# Fitting a nanobody to a DUF4440 protein

How can a binder cover greasy side chains without burying nearby charges unpaired? That is the problem at this site on an actinomycete DUF4440 domain-containing protein, where aromatic and aliphatic residues mingle with acidic ones.

Target: MSDPADIEQLNTLNTAFIEACRLGSWPGLRKLLSDWFRYVDGTTGQMWDMAEYIADLEAHPDPTLRIDQVIIHMAGDTAGVTARTSNRSGTHNRYLDVYAREPSGWRCVQACVWPTQA

Starting nanobody: QVQLQESGGGLEQPGGSLRLSCATSGVDISINAIGWYRQAPGKQRELVATFRSRGTIKYADFVEGRFTISRDNAKNTVYLQMNGLRPEDTAVYYCHAAEGGSARLFRPSYWGQGTQVTVSS

Co-folded model of the target and the binder:
Amino acid sequence: MSDPADIEQLNTLNTAFIEACRLGSWPGLRKLLSDWFRYVDGTTGQMWDMAEYIADLEAHPDPTLRIDQVIIHMAGDTAGVTARTSNRSGTHNRYLDVYAREPSGWRCVQACVWPTQA
Amino acid sequence: QVQLQESGGGLEQPGGSLRLSCATSGVDISINAIGWYRQAPGKQRELVATFRSRGTIKYADFVEGRFTISRDNAKNTVYLQMNGLRPEDTAVYYCHAAEGGSARLFRPSYWGQGTQVTVSS
């Protein structure tokens, strides 16, 4: 169930996801996202599709983005990946990504971020 | 500091029109998400129309082509032209702005005080 190879791959994908966000880079992110990907905006509760999410990412790169306290929980062909995020402006947040095992490998199917401290 | 001030609400007849305005300060509406939500008594706040990052426009399905969002970046103002009003459009309409940020960071957002739109039944 918690195959060490799967944990290592999910860690690698999580790191690559963060780097894509730092750069605002769609090509780096496309390999990570499922075709069915949806983003939940933690402020408004709105669902964003992949095109909306990528447009927002490309408009707002953040090279100072940092993460810590990465936790991965696997359940069969799904996994939750969560971490704290921060940046130079001093915001503090946590995200939860849901990954699913697809024929092409693990892919992120849903992401959500919310604040932890003001 | 970010301030959002709505105006233009009022009482209308079914089929009538209203134009809402949201004057903004402290936020760059040309690059951030800005738009309109509404809340009827006893209901949850719901999207009406918004500009997203890079100027893509999204409308809620219930708008059905009746409302048009627009903006004047030089005046820092966003508008909602509401035509074909129905009693079910009765609600407080809120201006909402969300600052851009990394997809992995909370995006600070701001709400105005709201303007009442009432459509007689």

All structures and effects on binding here are a model's informed guesses, not measurements. Numbering is sequential along each chain, not an antibody scheme. Each design mutates the working design, the best nanobody so far, and is compared with it. Mutations carry forward only where stated.

## Design 1

True or false: with H96→R and S109→F in CDR3, the binder holds the target less well.

Prediction: True, it binds less well. Neither this variant nor the start settles into a reliable pose, so contacts cannot explain the difference.

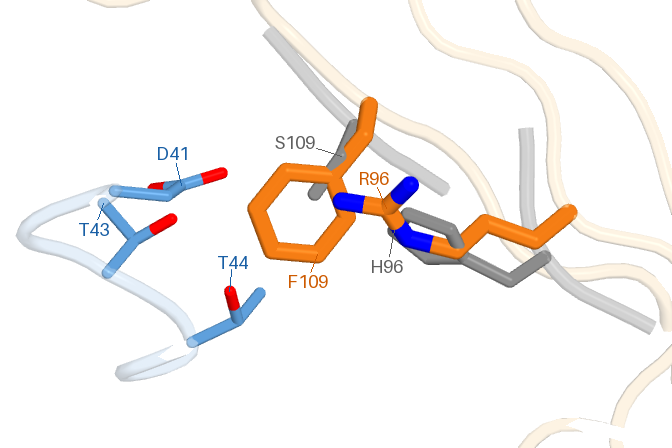
H96→R and S109→F near target D41, T43 and T44, with old side chains gray, new ones orange and target residues blue. These views use one predicted model apiece and draw its polar contacts as dashes; the text follows the consensus of the predictions, so the two can differ.

## Design 2

Does the variant with S53→T in CDR2 and G101→K in CDR3 hold on more tightly?

Prediction: Seemingly yes, by a wide margin. A credible pose emerges, in which binder T53 hydrogen-bonds to target D56 and rests against D56 and A59. Binder K101 only grazes target D56, H60 and T91. Neither mutation can be credited alone, and both enter the working design.

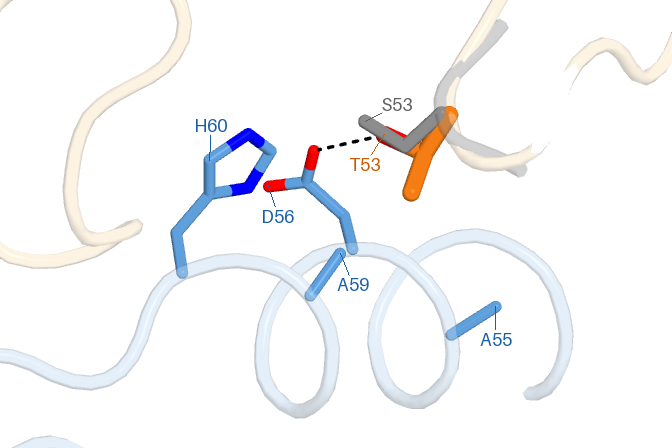
S53→T near target A55, D56, A59 and H60.

## Design 3

If the budget covers only variants that improve binding, does F106→I in CDR3 qualify?

Prediction: It doesn't; binding falls sharply. Binder F106 lies against target T43, W114 and P115, its backbone hydrogen-bonded to N93. Isoleucine leaves no dependable pose, perhaps because a branched chain cannot replace a flat ring.

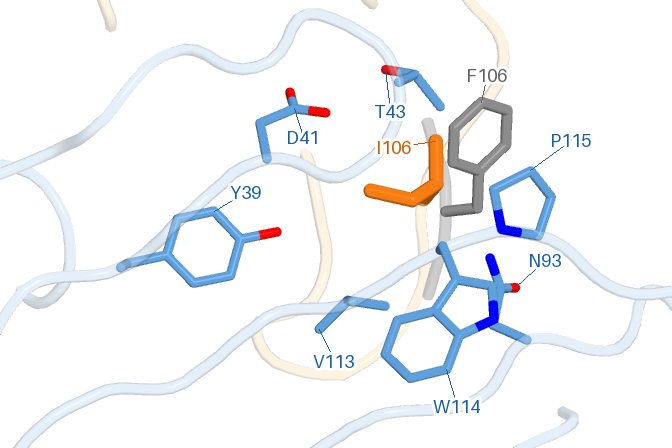
F106→I near target T43, N93, W114 and P115.

## Design 4

Does F106→D improve complementarity at the interface?

Prediction: No, binding worsens. Aspartate keeps the backbone bond to target N93 and touches N93 and P115, but gives up T43 and W114. It costs less than isoleucine, so greasiness alone is apparently not what this position needs.

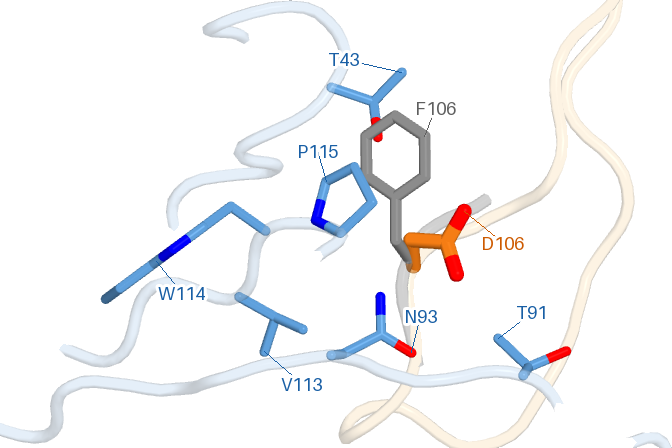
F106→D near target T43, N93, W114 and P115.

## Design 5

Is the CDR3 variant R107→I expected to bind more strongly?

Prediction: No, it appears far weaker. Binder R107 forms a salt bridge with target D56 and a backbone hydrogen bond to T43. Isoleucine cannot pair with the acid, which may contribute to the pose becoming uncertain.

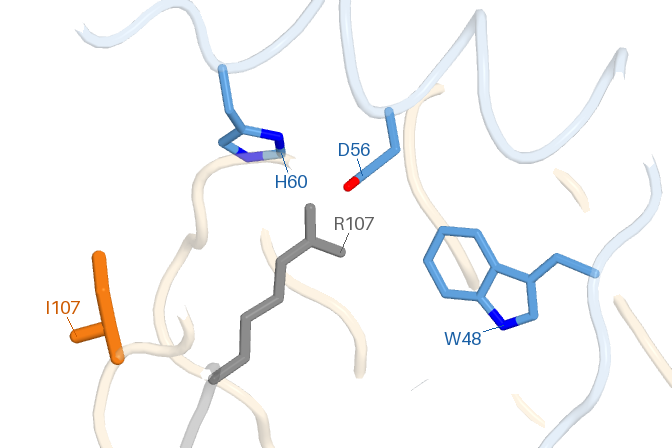
R107→I near target W48, D56 and H60.

## Design 6

Could you tell me whether R104→S with R107→L, both in CDR3, improves affinity?

Prediction: No, affinity drops steeply, and no convincing pose remains. Binder R104 lies along target F17, I18, C21, L65 and Y95 and pairs with D97. Serine has neither that reach nor that charge, but R107's salt bridge goes too, so the blame cannot be divided.

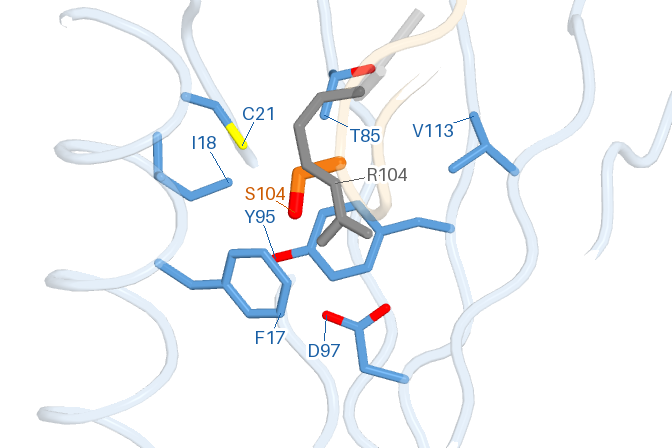
R104→S near target F17, I18, C21, Y95 and D97.

## Design 7

True or false: with K101→I in CDR3, the binder holds the target less well.

Prediction: False; it binds better. Where lysine hardly made contact, isoleucine nestles against target Y39, D41, W48 and D56, with backbone hydrogen bonds to Y39 and D56. A compact hydrophobe plausibly suits the two rings. Binder N32 also gains a hydrogen bond to target H60, while binder K58 loses its salt bridge to target E52. I101 joins the working design.

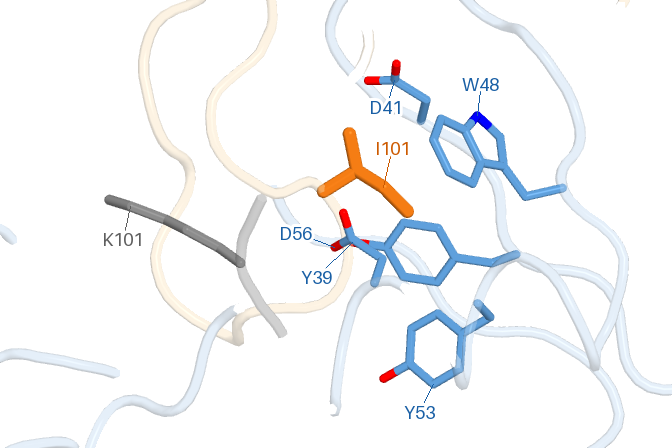
K101→I, with the two binders superimposed, near target Y39, D41, W48 and D56.

## Design 8

Does the CDR3 variant L105→I grip the target more tightly?

Prediction: Seemingly yes. Both isomers touch target L65, T85, S86, N87 and N93. Binder G100 gains a backbone hydrogen bond to target H60, while binder S102 loses one to target Y53, so the earlier branch point may subtly reshape the loop. I105 is carried forward.

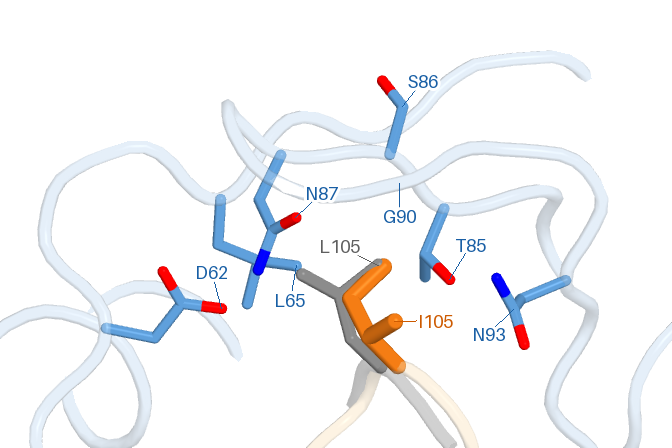
L105→I near target L65, T85, S86, N87 and N93.

## Design 9

On a budget reserved for better binders, does T53→N in CDR2 qualify?

Prediction: It doesn't; binding goes down greatly. Threonine hydrogen-bonds to target D56, whereas asparagine bonds to the backbone of target E52 and merely leans on A55 and D56. Binder G100 also loses its bond to target H60. The short hydroxyl-bearing side chain seems better placed for this helix.

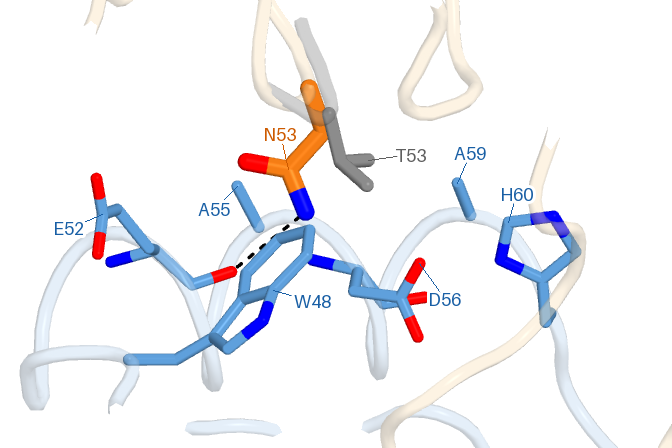
T53→N near target E52, A55, D56 and H60.

## Design 10

Does R104→F in CDR3 make the interface more complementary?

Prediction: No, binding worsens greatly. Phenylalanine keeps most of arginine's hydrophobic neighbors and its backbone bond to target T85, but sits against target D97 without a salt bridge. Covering that carboxylate with an uncharged ring is the likely cost.

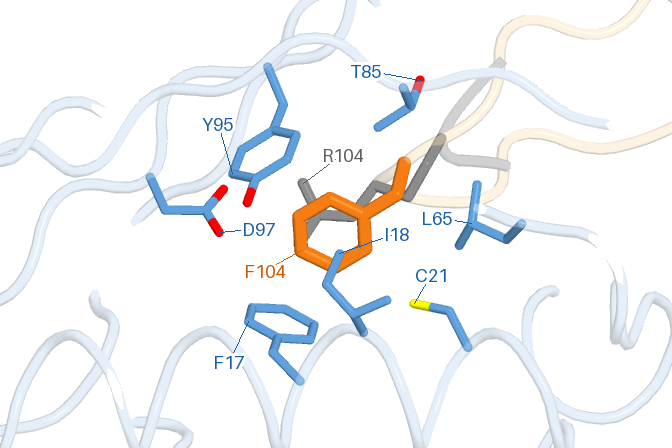
R104→F near target F17, I18, L65, Y95 and D97.

## Design 11

Is the variant with R52→Y in CDR2 and F106→H in CDR3 predicted to bind more strongly?

Prediction: No, it appears much weaker. Tyrosine still touches target W48 and E52, but lacks arginine's salt bridge to E52 and hydrogen bond to the M47 backbone. Histidine retains target T43, N93 and P115 while losing G42, V113 and W114. Either mutation could be responsible.

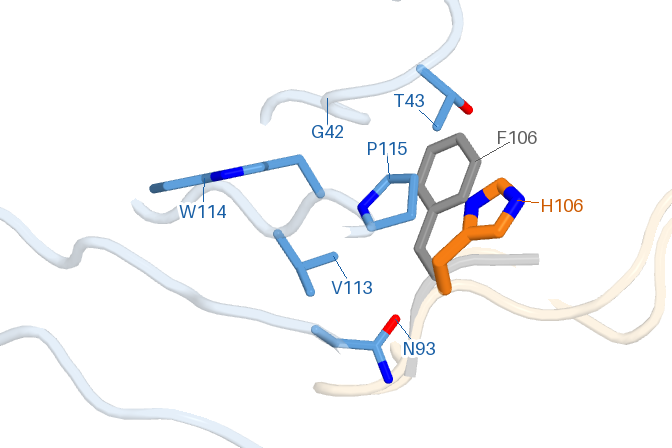
F106→H near target G42, T43, V113, W114 and P115.

## Design 12

Would you say that G100→R in CDR3 improves affinity?

Prediction: No, affinity drops a long way. Arginine gains salt bridges to target D41 and D56, but glycine's backbone bond to H60 disappears. Binder N32, A33 and R52 lose contacts too, suggesting that the bulky side chain displaces its neighbors.

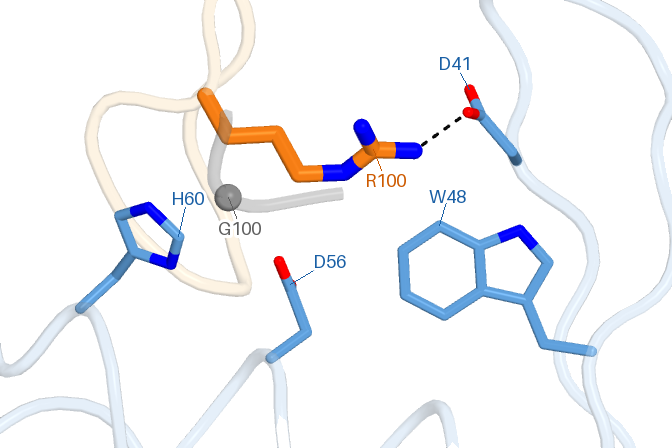
G100→R near target D41, W48, D56 and H60.

## Design 13

True or false: with R52→I and T53→R in CDR2, the binder holds the target less well.

Prediction: True, it binds far less well, with no trustworthy pose. The pair removes both the charge facing target E52 and the hydroxyl facing target D56. An arginine one position along apparently cannot compensate.

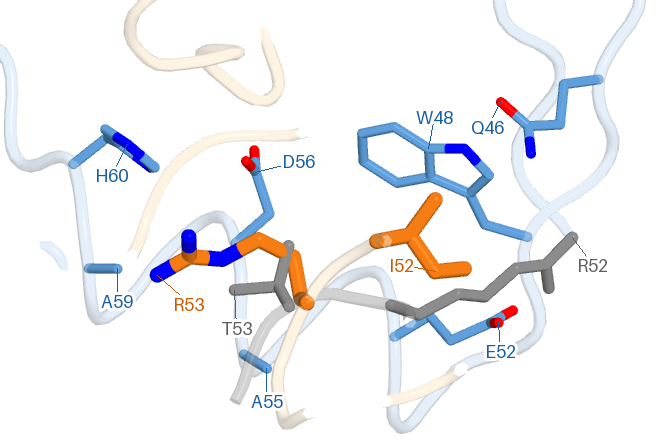
R52→I and T53→R near target W48, E52, D56 and H60.

## Design 14

Does the CDR1 variant N32→R hold on more tightly?

Prediction: Seemingly not; its grip loosens drastically. Binder N32 hydrogen-bonds to target H60, and arginine leaves the pose unresolved. Its length or charge may be hard to accommodate here.

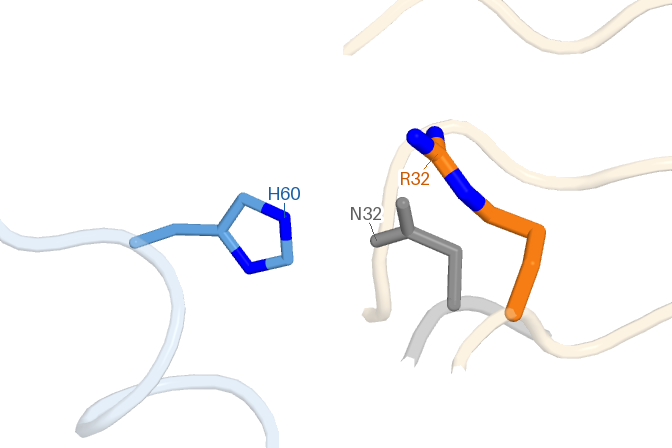
N32→R beside target H60.

## Design 15

If only gains in binding earn funding, does N32→S qualify?

Prediction: It doesn't; binding is about flat. Serine makes no lasting target contact, but neighboring binder I31 takes up target A59 and H60. The asparagine's hydrogen bond thus looks replaceable, and the working design keeps N32.

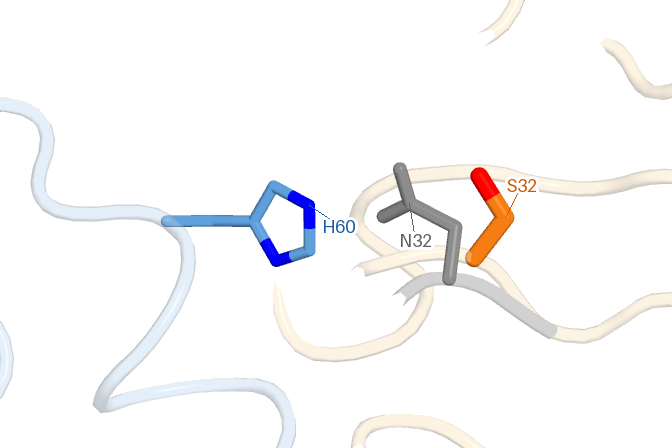
N32→S beside target H60.

## Design 16

Does R52→K in CDR2 with A103→E in CDR3 improve complementarity?

Prediction: No, binding is much worse, and the pose becomes doubtful. Lysine keeps the charge but lacks the flat, multiply hydrogen-bonding tip of arginine, which meets target M47, W48 and E52. Glutamate brings an acid to an already acidic site, where alanine just brushes target Y39 and V113. The effects cannot be separated.

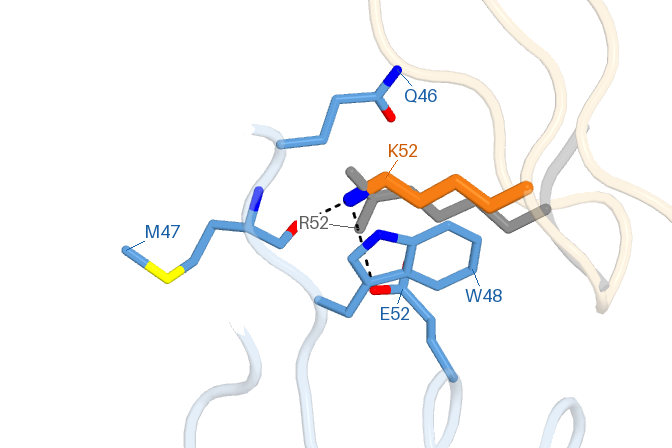
R52→K near target Q46, M47, W48 and E52.

## Design 17

Is the variant with R52→V in CDR2 and H96→T in CDR3 expected to bind more strongly?

Prediction: No, it appears far weaker and finds no reliable pose. Valine cannot pair with target E52, and threonine replaces a histidine that rests on target T44. Either loss may matter.

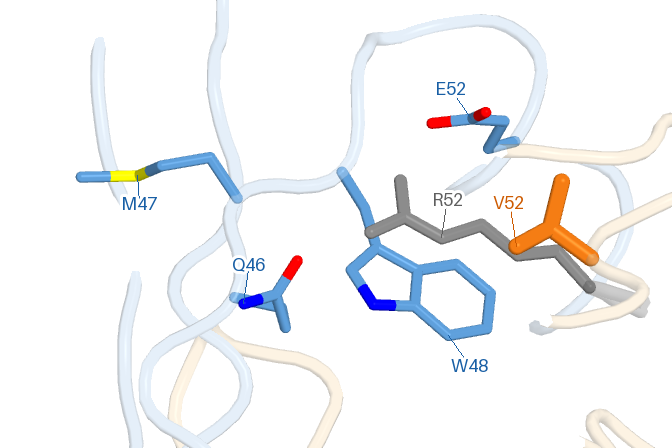
R52→V, with the two binders superimposed, near target M47, W48 and E52.

## Design 18

Can you tell me whether R107→S in CDR3 improves affinity?

Prediction: No, affinity drops. In the current working design, R107 no longer pairs with target D56 and, like serine, only skims T43. Contacts do not explain the loss; overall charge or loop shape might.

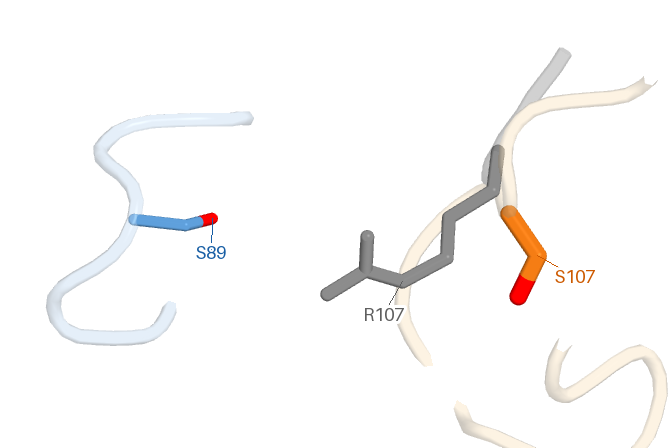
R107→S near target S89.

## Design 19

True or false: with R54→D in CDR2, the binder holds the target less well.

Prediction: True, it binds far less well, and no dependable pose is found. Binder R54 scarcely reaches target A55, E58 and A59, but reversing its charge beside this acidic helix could cause repulsion.

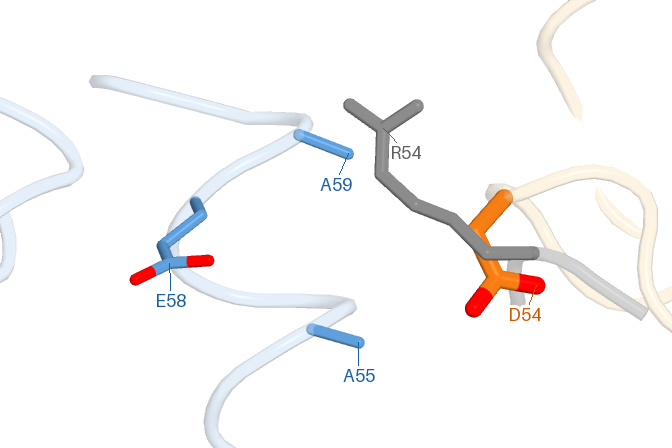
R54→D near target A55, E58 and A59.

## What this target wants

The best overall is design 8, which differs from the start by S53→T, G101→I and L105→I. It has a confidently modelled interface and far better predicted binding.

Final nanobody: QVQLQESGGGLEQPGGSLRLSCATSGVDISINAIGWYRQAPGKQRELVATFRTRGTIKYADFVEGRFTISRDNAKNTVYLQMNGLRPEDTAVYYCHAAEGISARIFRPSYWGQGTQVTVSS

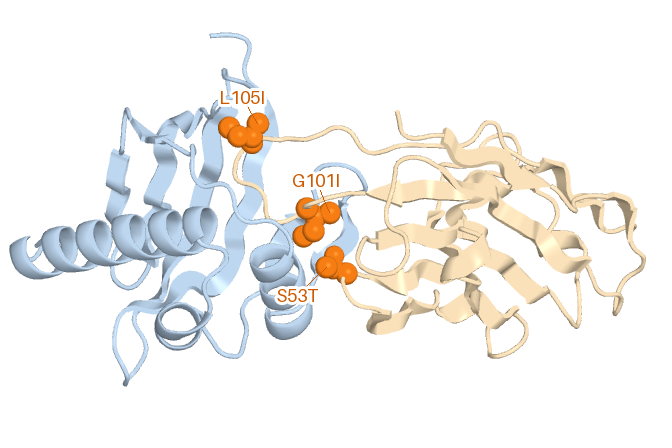
The final complex, with the target pale blue, the binder pale orange and side chains that differ from the start as orange spheres.

The predictions favor an interface carried mainly by CDR3. Binder position 104 wants arginine, to cross the hydrophobic patch around target F17 and Y95 and pair with D97. Isoleucine suits 101, against target Y39 and W48, and 105, against target L65 and T85. Phenylalanine suits 106, against target W114 and P115. Binder S102, never varied, hydrogen-bonds to target D56 and the L57 backbone.

In CDR2, the predictions favor threonine at 53, facing target D56, and probably arginine at 52, facing target E52, although R52 is only ever mutated alongside another residue. They argue against arginine at binder positions 32 and 100, an acid at 54, and removing R107. Above all, a new salt bridge appears to be a poor trade when it disturbs the packing around it.